Nanobody replacements against elongation factor Ts

A phenylalanine near the end of a helix lends its aromatic ring to this site on elongation factor Ts from Actinomycetota. Acidic residues lie further back along the helix, and a lysine sits in the loop just beyond it.

Target sequence: MSEVTAKDVKALRDATGAGMMDCKKALLAAEGDRDKAARILREKGLTKVAALEDRENNEGAVAMATAGSVAAMVQLKSETDFSAKAEDFIALAQKLADAVLAGGPEAVSEVAEDLDNLKIAKRENIEIGSAVRFEAAEGNVLDAYLHIQDGRGVNGVLVEVTGTDDADLVHEVALHIAFAKPTAMSRDEVSDELAAKARLSFEDLTRKEGKPEQAVPKIVEGRMGAWYAERVLPEQGMFGEKQTVDDRLGDASVVRFAQAIIGES

Starting nanobody (VHH): QVQLQESGGGLVQAGGSLRLSCTTSGFTESIDFISWFRQAPGEEREFVGRIEIEDGKIRYADSVKGRFTISRDNAKNTFYLQMNSLKTEDTAVYYCAALNLGSRKNYWGQGTQVTVSS

All structures and binding outcomes here are computational estimates, and none has been measured. Numbering runs sequentially along each chain and follows no antibody scheme.

That phenylalanine is the target's F179, and at the start the nanobody's CDR3 covers it while CDR2 faces the target's D168, H171 and E172. Each round makes one or more replacements in the incumbent, the best design so far, and is judged against it.

What does L101->Y in the nanobody's CDR3 do?

Result: Predicted affinity decreases sharply, and the starting design remains the incumbent. Leucine nestles against the target's H147, A178 and F179, whereas the tyrosine variant cannot be placed reliably. A long ring with a polar tip may be too much for this largely nonpolar spot.

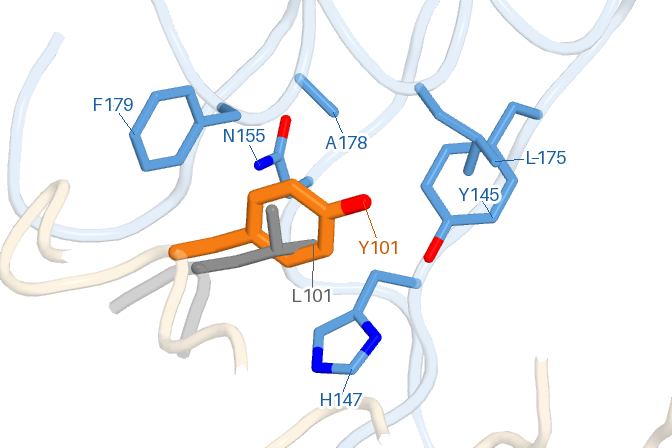
L101->Y beside the target's H147, A178 and F179, with the old side chain gray, the new one orange and target residues blue. Each close-up shows one of several predicted models, with close polar atoms joined by dashes; the text follows the consensus of the predictions, so the two can differ.

How does R104->W, further along CDR3, fare?

Result: The variant is far less likely to bind, by the model, and is dropped. Arginine hydrogen-bonds to the backbone of the target's A180 and lies against K181 despite their shared positive charge. Tryptophan yields no dependable structure; it removes the charge, but its rigid bulk plausibly fits poorly.

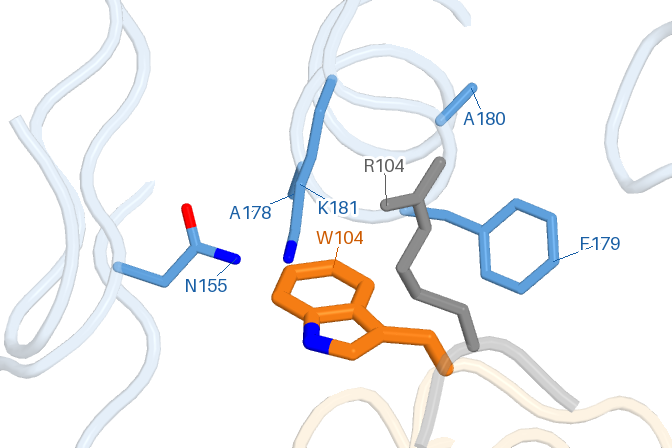
R104->W near the target's F179, A180 and K181.

What follows from E52->D in CDR2?

Result: This is predicted to diminish binding, so E52 stays. Glutamate hydrogen-bonds to the target's H171 and rests on L175. Aspartate keeps the charge but is a carbon shorter and may not reach, although its placement is uncertain.

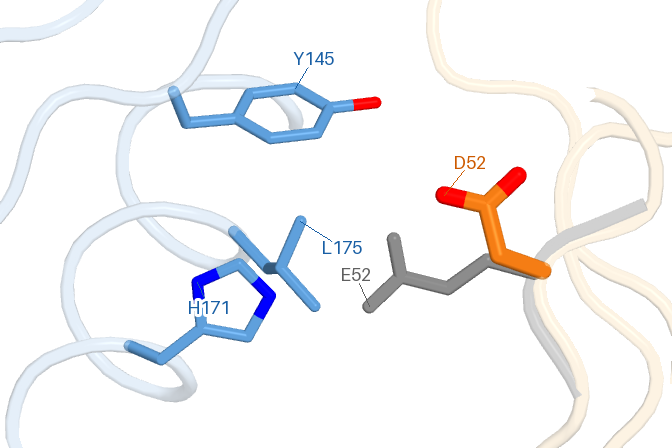
E52->D, laid onto the incumbent's pose, with the target's Y145, H171 and L175.

What happens with R50->F, also in CDR2?

Result: A large decrease in predicted affinity leaves the incumbent in place. Arginine forms a salt bridge with the target's E172 and leans on F239. Phenylalanine could in principle meet that ring but cannot pair with the acid, which may be why no convincing complex emerges.

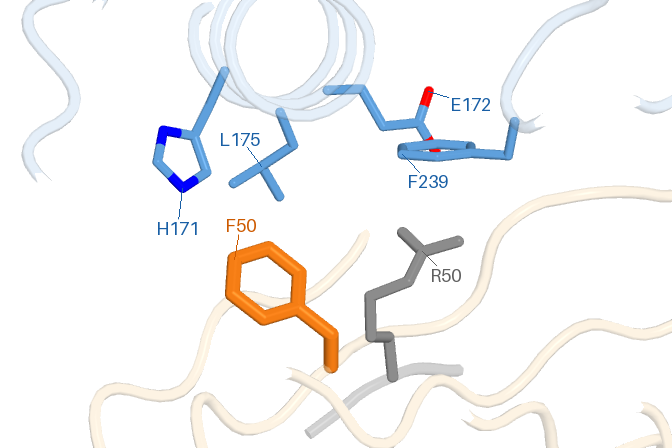
R50->F among the target's E172, L175 and F239.

And R59->Y, at another CDR2 arginine?

Result: By the model, this design is less likely to bind, and it is set aside. R59 lies along the target's D168 and E172, forming salt bridges with both and a hydrogen bond to the D168 backbone. Tyrosine's contacts are unresolved, but a stiff ring may follow this polar surface less well than a flexible chain.

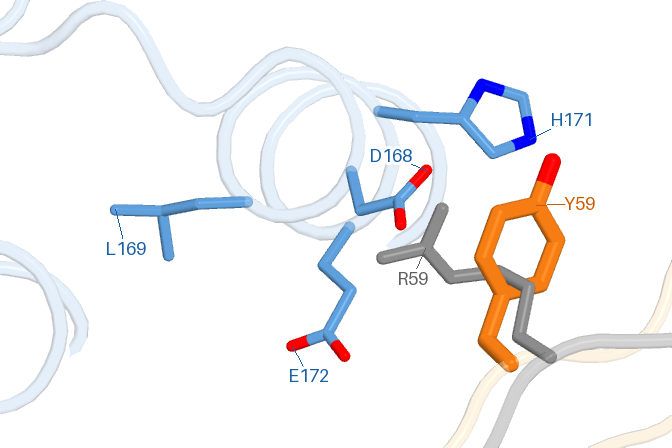
R59->Y next to the target's D168, H171 and E172.

What comes of R50->Y/E54->Y/L101->S/R104->F, spanning CDR2 and CDR3?

Result: The set is predicted to diminish binding greatly, and none of it is kept. E54 only grazes the target's I148, but the other replacements remove the side chains that pair with the target's E172, cover A178 and F179, and bond to A180. With no trustworthy structure and several changes at once, the blame cannot be divided.

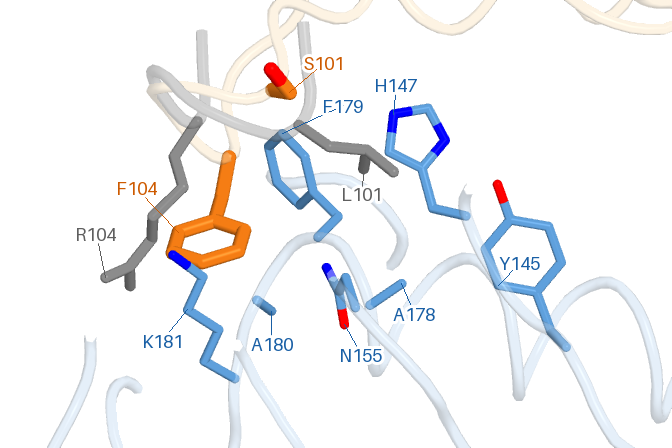
L101->S/R104->F from this set, laid onto the incumbent's pose, near the target's H147, F179 and K181.

What is the effect of R104->S in CDR3?

Result: Predicted affinity increases, and this variant becomes the incumbent. Arginine's bond to the target's A180 backbone gives way to serine hydrogen bonds with the F179 backbone and with K181. The backbones of the nanobody's L101 and G102 also gain hydrogen bonds to that lysine. A small, neutral side chain seems to relieve the repulsion and let the loop settle around it.

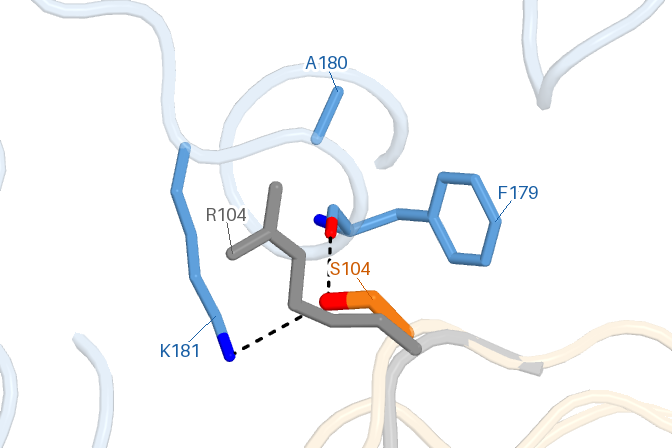
R104->S with the target's F179, A180 and K181.

Where does S104->D take the new incumbent?

Result: Binding becomes much less likely, by the model, so serine is retained. Aspartate might be expected to attract the target's K181, yet the variant finds no reliable binding position. Serine hydrogen-bonds to both that lysine and the target's F179 backbone; a carboxylate cannot donate a hydrogen bond and may be repelled by a backbone oxygen.

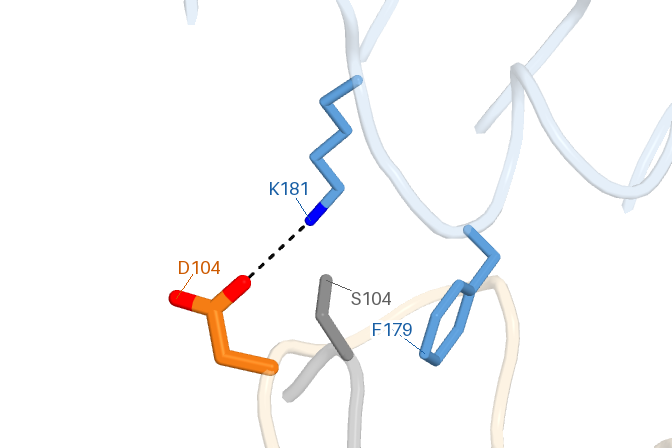
S104->D beside the target's F179 and K181.

How about S104->L at the same position?

Result: Predicted affinity decreases steeply, and S104 again stays. Leucine has no hydroxyl to offer the target's F179 backbone or K181, and its own contacts cannot be established. Taken together, the variants suggest that a small, polar, uncharged side chain suits this position best.

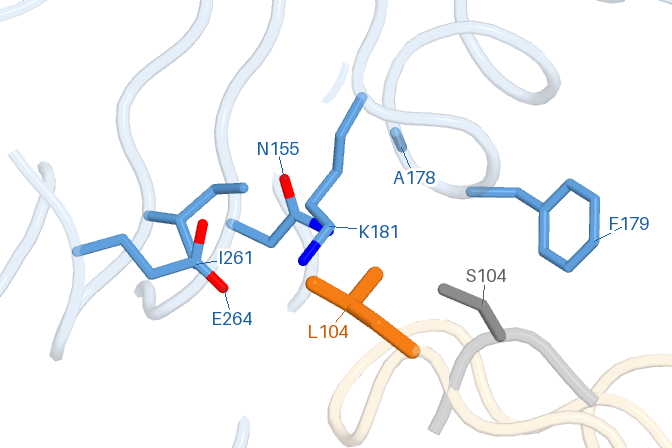
S104->L near the target's N155, F179 and K181.

What does R50->N do in CDR2?

Result: It is predicted to diminish binding substantially and is discarded. Asparagine is polar but short and neutral, so it cannot reproduce the salt bridge to the target's E172 and may miss F239. No firm structure confirms this, but the loss of charge would also explain the phenylalanine outcome.

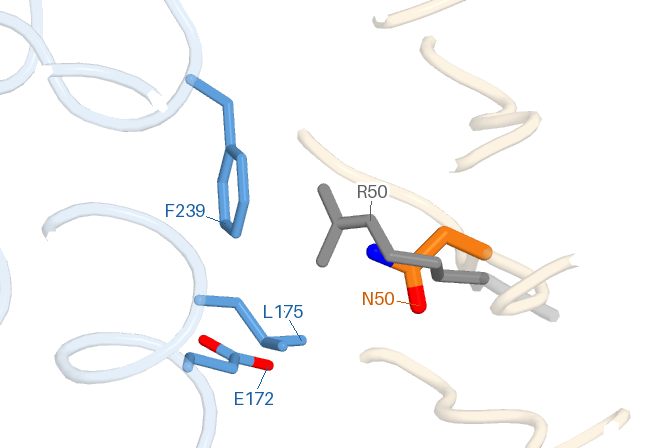
R50->N facing the target's E172, L175 and F239.

How does R50->Q/R59->E/L99->F/L101->I, across CDR2 and CDR3, compare?

Result: The model makes this design far less likely to bind, and the incumbent stands. Both arginines form salt bridges with the target's E172, while L99 touches the target's F179 and F239, and L101 covers H147, A178 and F179. The variant has no clear bound arrangement. Removing positive charges and adding an acid near E172 is a plausible cause, but no replacement is isolated.

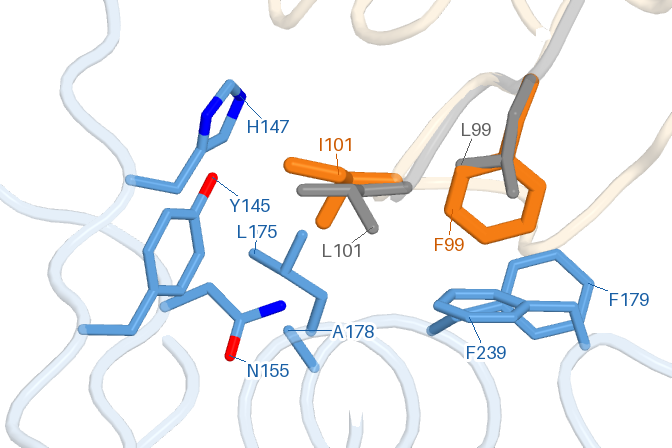
L99->F/L101->I from this set, laid onto the incumbent's pose, with the target's H147, F179 and F239.

What follows from L101->R in CDR3?

Result: Predicted affinity decreases greatly, so leucine is kept. It sits against the target's H147, A178 and F179, with its backbone hydrogen-bonded to K181. The arginine variant cannot be positioned with certainty, but a long, positive side chain probably suits neither the nonpolar patch nor the nearby lysine.

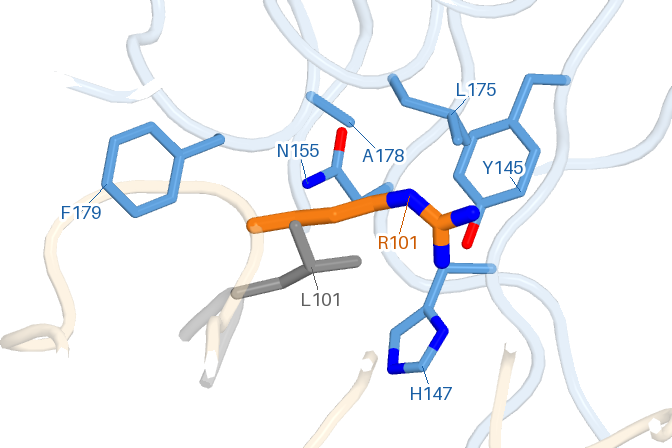
L101->R, laid onto the incumbent's pose, near the target's H147, A178 and F179.

What happens with R59->Q in CDR2?

Result: This is predicted to boost binding, giving a new incumbent with Q59 and S104. In the previous one, R59 pairs with the target's E172 but also sits near the positive R248. Glutamine gives up the salt bridge and lies against the target's D168, H171 and E172, perhaps benefiting from flexibility without repulsion. Elsewhere, the nanobody's E52 gains packing against the target's H171, and its S104 gains packing against the target's F179 as its N106 loses it.

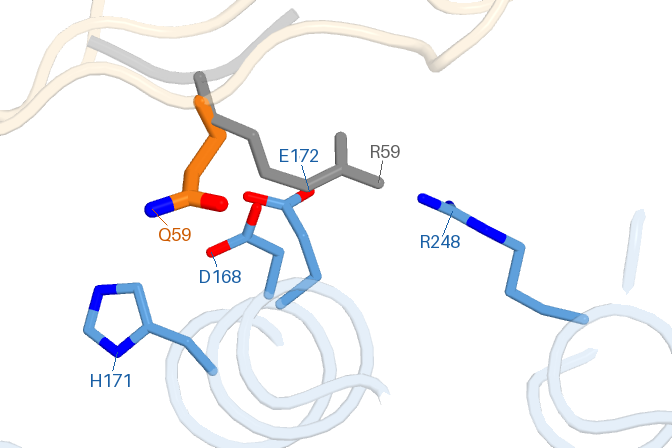
R59->Q with the target's D168, H171, E172 and R248.

What comes of F33->L/Q59->R/L101->I/N106->I, spread over all three CDRs?

Result: Predicted affinity increases greatly, and this design becomes the incumbent. In CDR1, F33 rests on the target's Y145, L175 and F239, whereas leucine only brushes the last two. The restored R59 regains its salt bridge with the target's E172, which the nanobody's R50 now also presses against. I101 keeps leucine's contacts with the target's Y145, H147, A178 and K181 but leaves F179. I106 meets that ring instead, giving up asparagine's hydrogen bond to the target's F239 backbone. Nonpolar packing may be better arranged overall, but no single replacement can take the credit.

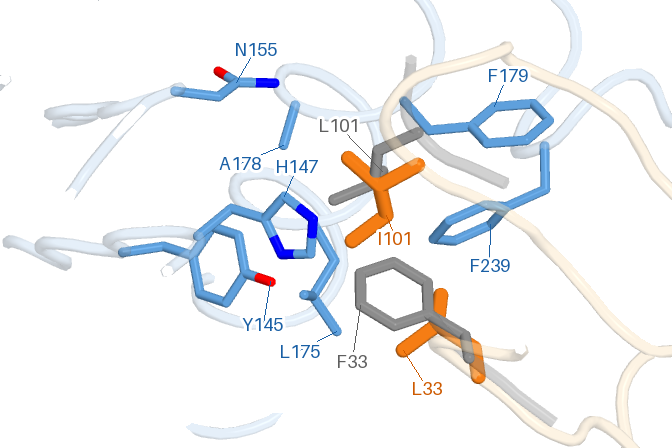
L101->I/F33->L from this set, among the target's Y145, H147, L175, F179 and F239.

The best design overall carries F33->L/L101->I/R104->S/N106->I relative to the start. Its interface is confidently predicted, and by the model it is far more likely to bind than the starting nanobody.

Final nanobody: QVQLQESGGGLVQAGGSLRLSCTTSGFTESIDLISWFRQAPGEEREFVGRIEIEDGKIRYADSVKGRFTISRDNAKNTFYLQMNSLKTEDTAVYYCAALNIGSSKIYWGQGTQVTVSS

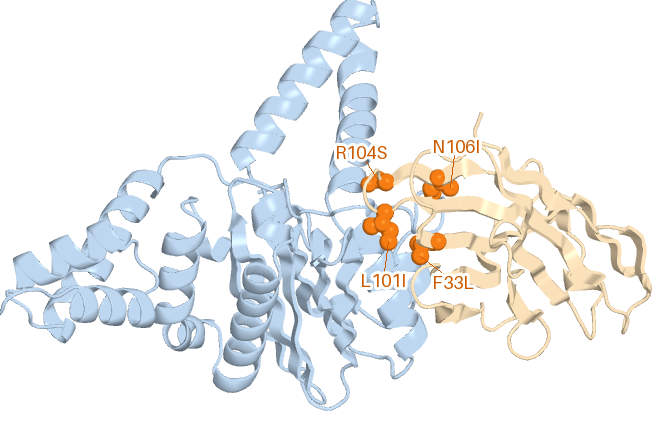
The whole final complex, with the target pale blue, the nanobody pale orange and the side chains that differ from the start as orange spheres.

Against the target's helix, the predictions favor long, polar side chains in CDR2: arginine at 50 to pair with the target's E172, glutamate at 52 to reach its H171, and arginine or glutamine at 59. In CDR3 they favor aliphatic residues at 99, 101 and 106, covering the target's F179 and its surroundings, and serine at 104, where the loop hydrogen-bonds to the target's K181. The framework's F37, R45 and W108 meet the target's E241, though no round tests them. The predictions argue against removing the charge at 50, shortening the acid at 52, placing tyrosine at 59, placing tyrosine or arginine at 101, and putting bulk or charge at 104.